The target is the archaeal TATA-box-binding protein.

Target sequence: MRKGGIKIKKDATVTVQNIVASINLGGRVQLEETARSLPRSMYEPEQFPGLIHRMLDPKTVILIFTSGKLVCTGAKTEKDVFRSVNNLHSTLEEKNLMIYD

Starting binder sequence: GRIEEFVAANGVKVAEFPFPRDENGRINSVVLVYLPVNFGEDVDSYNDARRALAELLEILEELLRQPGLSRPAREALEDFIEVLREALR

The two are predicted to dock like this:
């Protein structure tokens, strides 16, 4: 939100919009194994309960929790949220890192 | 874009919708929060993650106090807030 009452003067398309999303994958995730399998992933549960994964395309950061809850940050569009989540979920599935009870 | 779209007085927008499921139908729901400013631009450390989630938690708690939230919107925000609280515990 811009303070001061003046919007972007150039045009509305220059306004930076950021999307943060919460997603439920519907299954649990093996975080330690995920951190070993995916690049740009950090997981130290004593420091932070989620795995921090940096996705390059789309450029987003996804926090992955054992419960299967995700927090996706840094997305500029809804499409980038969906692409990030689908790409991650497909990878987790391919590597057998999801647990469905 | 869904019917569950809500705009708060401070310009923050929230949308809830079923996520388009993969062929196995595993992804249940998505809640999107649209911020008019950069947020979570770089999360390079566990401290960055905690800070970003704490800031987001404050934003969502303020949204939850907005009048006129539908029950589905309220429940979606509460679910998101619970994820954040658990992560910050």
């Amino acid at each position: 939100m811009r303070k001061g009452g003046i919007k972007i003067k150039k045009d509305a398309t220059v306004t930076v919009q950021n999307i943060v999303a919460s997603i439920n994958l519907g299954g649990r995730v093996q975080l330690e194994e995920t951190a070993r399998s995916l690049p740009r992933s950090m997981y130290e549960p004593e420091q932070f309960p989620g795995l921090i994964h940096r996705m390059l395309d789309p450029k987003t950061v996804i926090l992955i929790f054992t419960s299967g809850k995700l927090v996706c940050t840094g997305a500029k569009t809804e499409k980038d949220v969906f692409r990030s989540v689908n790409n991650l979920h497909s990878t987790l599935e391919e590597k057998n890192l999801m647990i469905y009870d | 874009g869904r019917i569950e779209e809500f705009v708060a007085a401070n310009g923050v927008k929230v949308a809830e919708f079923p996520f388009p499921r993969d062929e196995n139908g595993r992804i249940n729901s998505v809640v999107l929060v649209y911020l008019p400013v950069n947020f979570g631009e770089d999360v390079d450390s566990y401290n960055d993650a905690r800070r970003a989630l704490a800031e987001l938690l404050e934003i969502l708690e303020e949204l939850l106090r907005q009048p006129g939230l539908s029950r589905p919107a309220r429940e979606a925000l509460e679910d998101f807030i619970e994820v954040l609280r658990e992560a910050l515990r």

All structures and binding effects described here come from computer prediction, not from laboratory tests.

## Mutant 1: V31I+L35Q

Is V31I+L35Q likely to hurt the interaction with the target?

Result: Yes, it is predicted to hurt badly. Both positions lie in the binder's third strand and keep their backbone hydrogen bonds to the target's Ser22 and Asn18. The binder's Phe39 loses its contacts with Asn18 and Val20, but neither swap can be singled out.

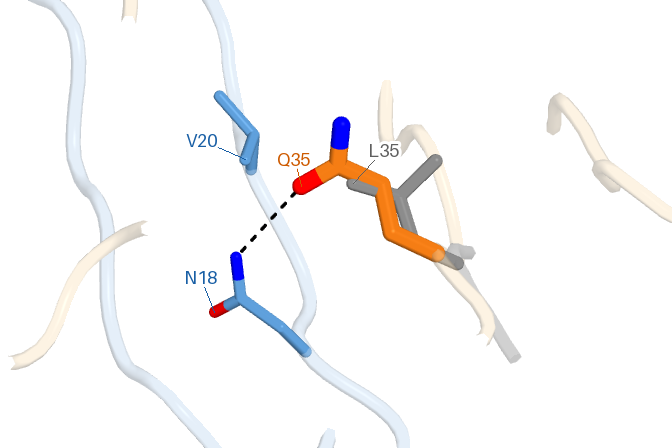
L35Q near the target's Asn18 and Val20, with the old side chain gray, the new one orange and target residues blue. These views use one predicted model apiece and draw its polar contacts as dashes; only those that persist from model to model count as bonds in the text.

## Mutant 2: S29A+F80L

Does S29A+F80L make the binder less effective?

Result: Yes, far less effective in the prediction. In the binder's second helix, Phe80 rests against the target's Ala21, Ser22 and Val71, whereas leucine reaches only Ser22. The smaller side chain may underfill this surface, though Ala29, which grazes Ser22 from the third strand, could also contribute.

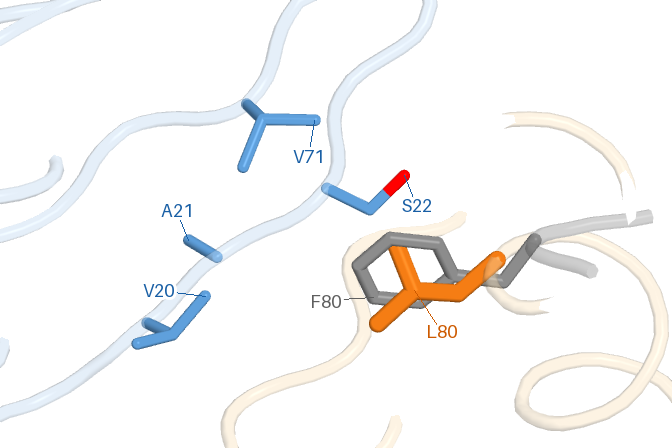
F80L with the target's Val20, Ala21, Ser22 and Val71.

## Mutant 3: L35N

Does L35N tend to improve or spoil binding?

Result: It is expected to spoil it severely. Asn35 keeps the strand pairing and even adds hydrogen bonds to the target's backbone at Thr15, Gln17 and Asn18. Extra bonds need not pay: polar groups must shed water to form them, and leucine may support the binder's own fold.

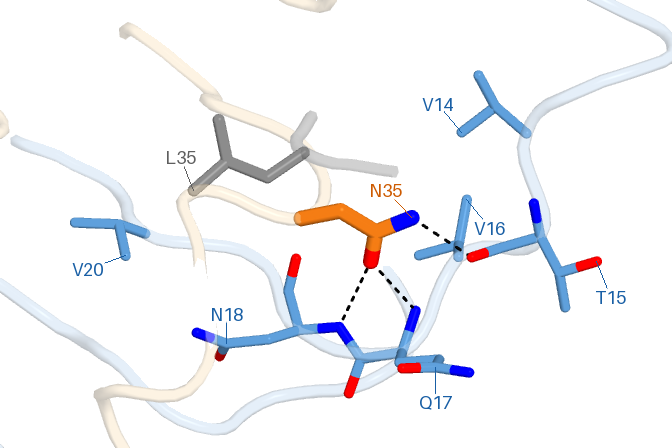
L35N beside target residues Val14 through Asn18, and Val20.

## Mutant 4: V30R+V37S

Would V30R+V37S compromise the binder's hold?

Result: Unlikely; the modelled hold stays about the same. In the third strand, Arg30 trades valine's contact with the target's Ile23 for a backbone bond to Ser22. Loop position 37 only brushes the target with either side chain.

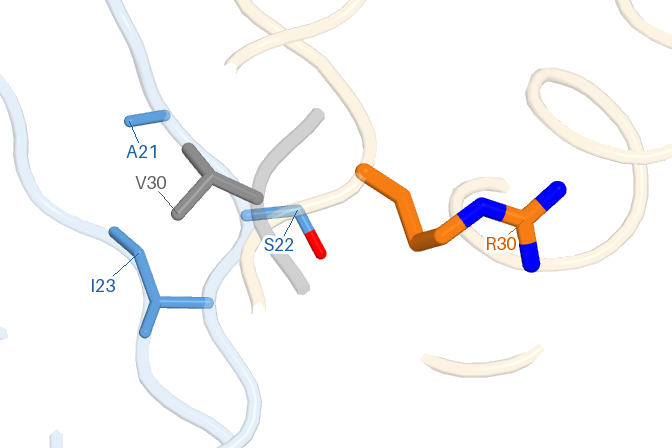
V30R with the target's Ala21, Ser22 and Ile23.

## Mutant 5: F39N

Is F39N likely to hurt the interaction?

Result: No, the predicted interaction hardly changes. This binder loop residue gives up a backbone bond to the target's Asn18 and its packing against Val20. The binder's Phe80 now meets Val20, which may compensate.

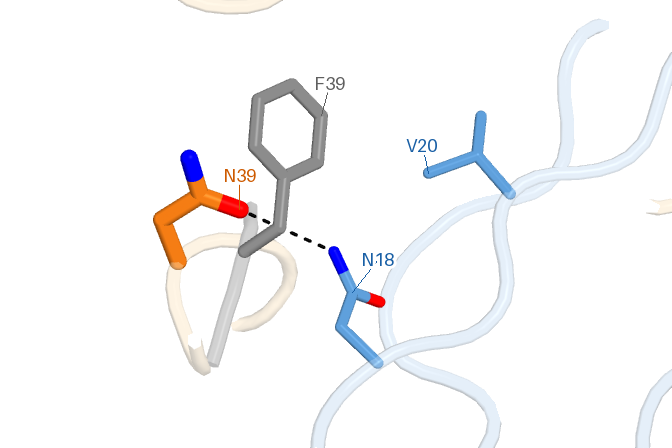
F39N near the target's Asn18 and Val20.

## Mutant 6: V31L+L35R

Does V31L+L35R leave the binder less effective?

Result: Yes, the computed loss is large. Both strand positions keep their backbone bonds, and the contacts explain little. Glutamine, asparagine and arginine at 35 all accompany large losses, suggesting a need for a hydrophobic side chain, although only asparagine is tested alone.

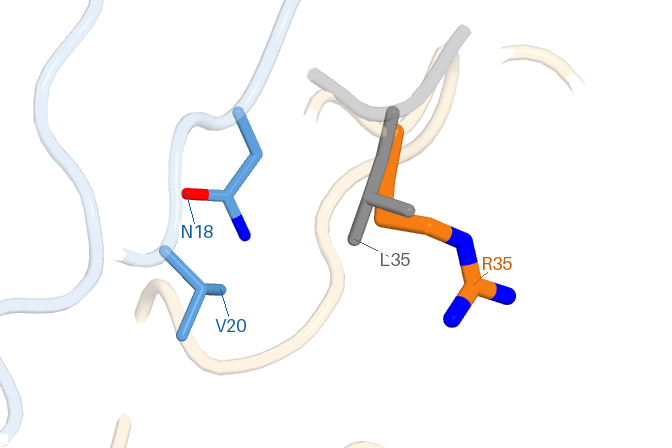
L35R near the target's Asn18 and Val20.

## Mutant 7: P36M

Will P36M improve binding or spoil it?

Result: It is predicted to spoil it badly, and no reliable bound arrangement emerges. The binder's Pro36 only skims the target's Val16, so its value may lie in stiffening the loop just after the third strand.

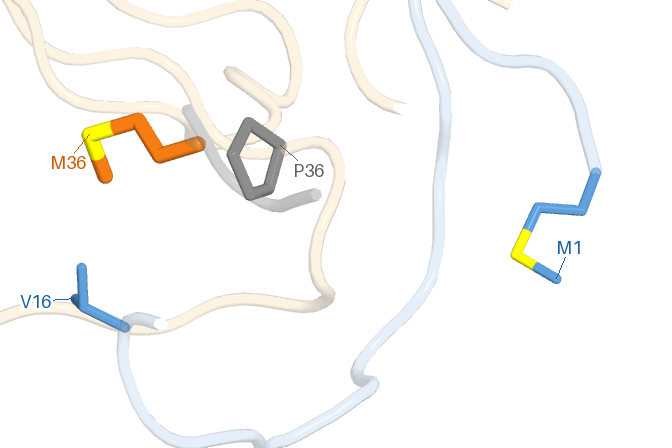
P36M with the target's Met1 and Val16.

## Mutant 8: R26Y+F39N

Would R26Y+F39N compromise the hold?

Result: Yes, the predicted hold weakens. The binder's loop residue Arg26 lies against the target's Tyr100, while Tyr26 finds no lasting partner. Asn39 again only grazes Asn18. Since F39N alone is neutral, suspicion falls on R26Y or the combination.

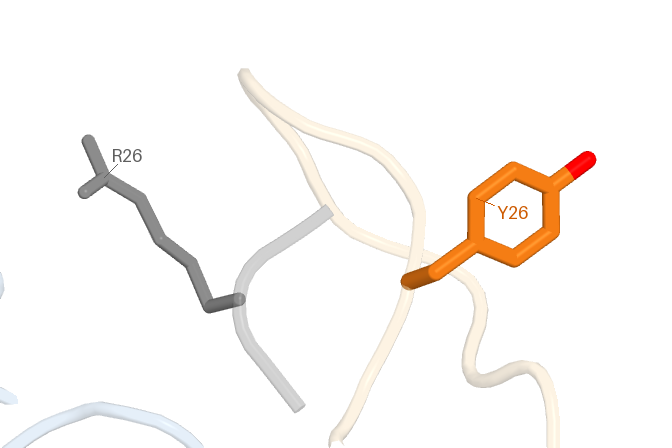
R26Y, with the old binder overlaid on the new pose and no target residue near enough to draw.

## Mutant 9: F19L

Is F19L likely to harm the interaction?

Result: No, it is expected to stay much the same. From a binder loop, Phe19 covers the target's helix residues Phe82, Val85 and Asn86, and leucine lets go of all three. A new salt bridge from the binder's Lys13 to the target's Glu78 may help offset this. Arg26 also leaves Tyr100, so that contact alone probably does not explain the previous mutant.

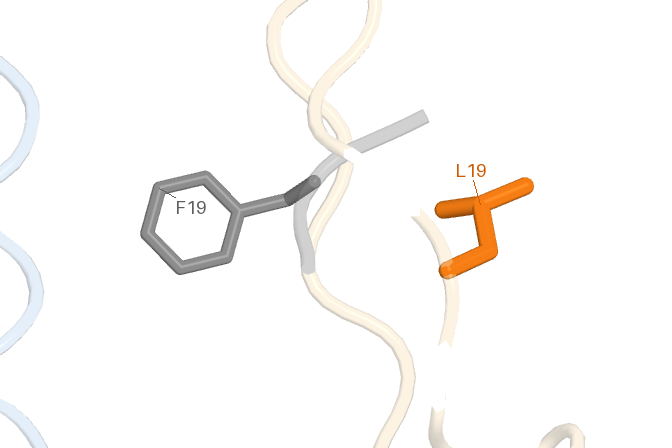
F19L, with the old binder overlaid on the new pose and no target residue within drawing range.

## Mutant 10: D22Q+Y34H

Does D22Q+Y34H make the binder less effective?

Result: No, about equally effective by prediction. In a binder loop, Gln22 keeps the hydrogen bond to the target's His89 and removes a negative charge near Glu93. In the third strand, His34 preserves tyrosine's packing against the target's Ile19 and its hydrogen bond to Glu78, as another polar ring can.

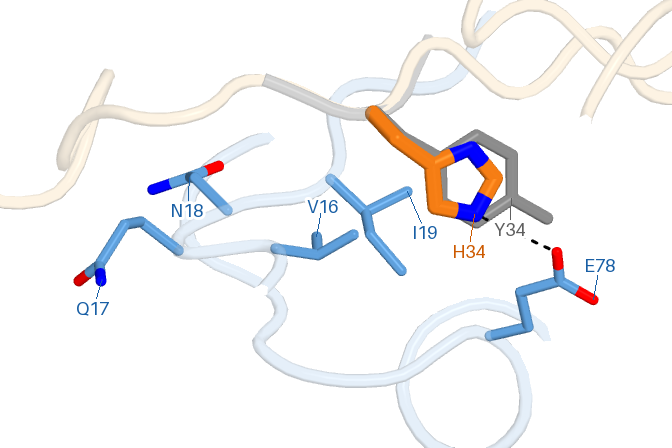
Y34H with target residues Val16 through Ile19, and Glu78.

## Mutant 11: E23L+D42R

Does E23L+D42R tend to improve or spoil binding?

Result: It is predicted to improve it, and both swaps carry forward into the best design so far. Glu23 has no stable partner, whereas Leu23 reaches from its binder loop to the target's Asn86. In another loop, Asp42 just brushes the target's Arg54, and Arg42 makes no lasting contact. The added packing is a plausible cause, but neither swap is tested alone.

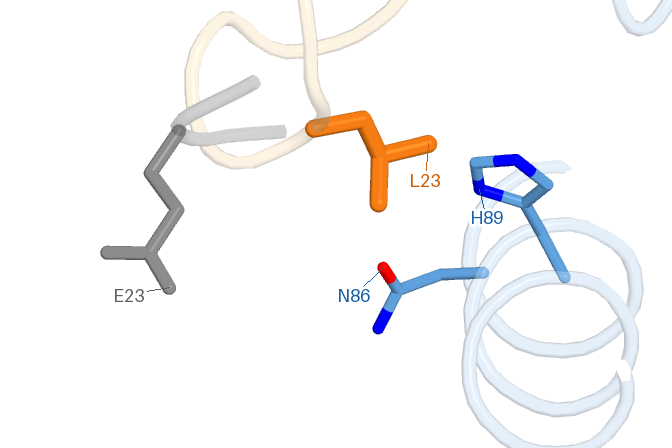
E23L by the target's Asn86 and His89, with the old binder overlaid on the new pose.

## Mutant 12: V43P

Would V43P compromise the hold of this new design?

Result: Yes, severely in the model. Proline still touches the target's Val61, but the binder loop loses its backbone bond to Arg54, perhaps because proline has no amide hydrogen and restricts the backbone. The binder's Arg42 also ends up near the target's positively charged Arg54 and Lys59.

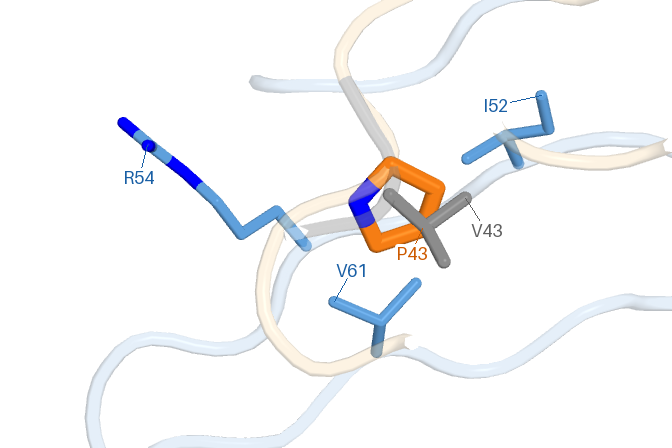
V43P with the target's Ile52, Arg54 and Val61.

## Mutant 13: Y34M

Is Y34M likely to hurt the interaction?

Result: Yes, the predicted interaction weakens. Methionine keeps the contact with the target's Val16 but loses Ile19 and Glu78, hydrogen bond included. Together with the tolerated histidine, this suggests that binder position 34 needs a ring that can donate a hydrogen bond.

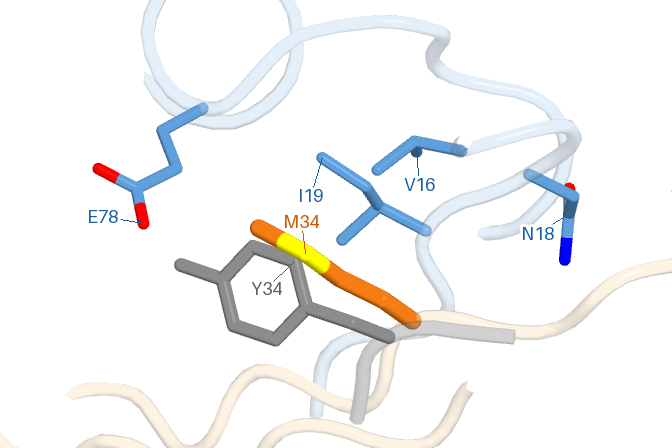
Y34M with the target's Val16, Asn18, Ile19 and Glu78.

## Mutant 14: N10I+A87D

Does N10I+A87D render the binder less effective?

Result: Yes, much less so by prediction. Loop position 10 has no steady hold on the target either way. In the second helix, Asp87 stays against the target's Phe65 and adds a hydrogen bond to Ser67, but the binder shifts. A charge beside that hydrophobic ring may be costly, though N10I could share the blame.

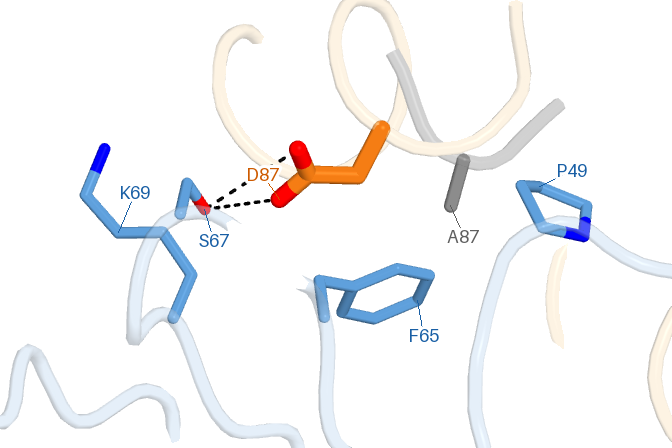
A87D with the target's Pro49, Phe65, Ser67 and Lys69.

## Mutant 15: I27M+A87P

Will I27M+A87P improve binding or spoil it?

Result: It is expected to spoil it. Met27 loses the binder loop's contact with the target's Leu25. Pro87 adds Phe48 and Pro49 to its contact with Phe65, yet the binder shifts again and loses packing on the target's Phe82 and Asn86. Proline may distort the helix end, but the two swaps cannot be separated.

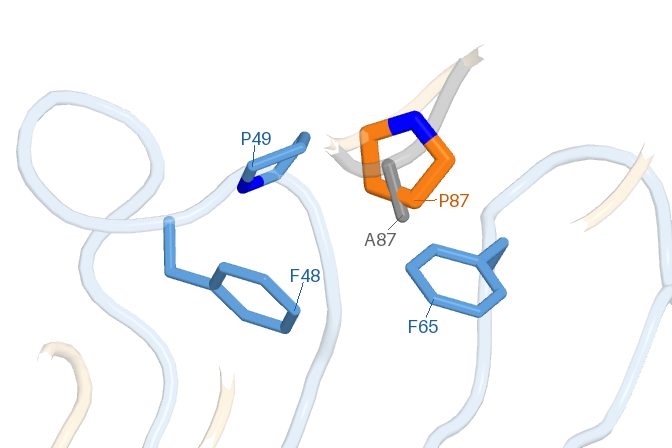
A87P with the target's Phe48, Pro49 and Phe65.

## Mutant 16: L32M

Would L32M compromise the hold?

Result: Unlikely; the predicted hold tightens, and the swap is kept. From the third strand, Met32 retains leucine's contacts with the target's Ile19, Glu78 and Val81, and exchanges Ala21 for Phe82. Its longer, flexible side chain probably fits better between the target's strand and helix.

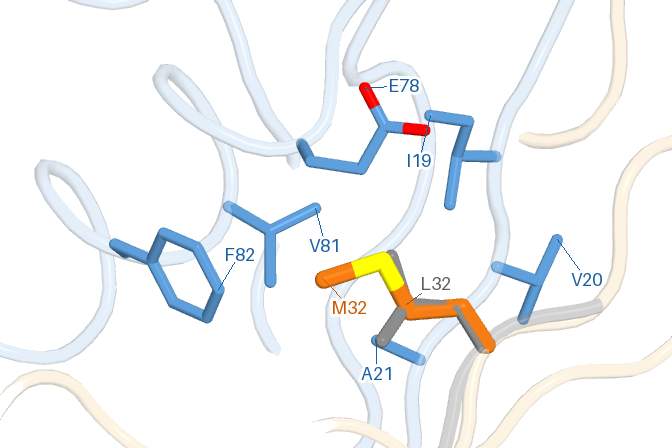
L32M among the target's Ile19, Val20, Ala21, Glu78, Val81 and Phe82.

## What this target wants

The best design overall carries E23L+L32M+D42R and is predicted to bind far better than the start.

Final sequence: GRIEEFVAANGVKVAEFPFPRDLNGRINSVVMVYLPVNFGERVDSYNDARRALAELLEILEELLRQPGLSRPAREALEDFIEVLREALR

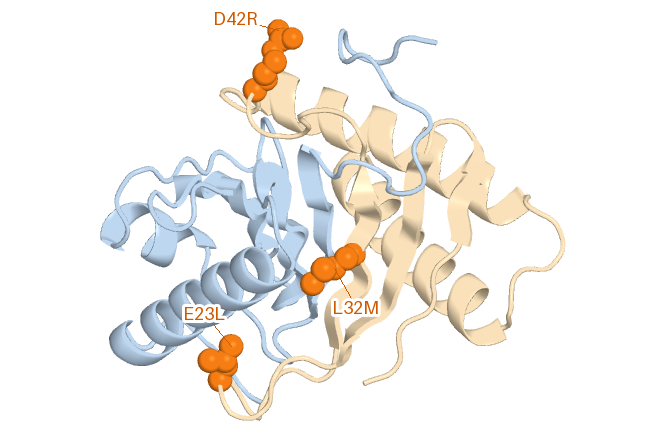
The final complex, with the target pale blue, the binder pale orange and the changed side chains as orange spheres.

The predictions favor a binder strand whose residues 31, 33 and 35 pair with the target's backbone from Gln17 to Ser22. Along it, they favor methionine at 32, a hydrogen-bonding ring at 34 facing the target's Glu78, and leucine at 35, followed by Pro36. Leu23, introduced together with Arg42, adds packing on the target's Phe82 and Asn86.

The binder's helices cover a largely hydrophobic surface. Tyr46 and Leu53, never varied here, meet the target's Phe48, while the models appear to prefer a large ring at 80 and a small, uncharged residue at 87, though the evidence for both comes from paired swaps.

The predictions argue against polar side chains at binder position 35, methionine at 34 or 36, and proline at 43, where the backbone bonds to the target's Arg54. Positions 19 and 39 are more forgiving, a reminder that touching the target does not make a side chain essential.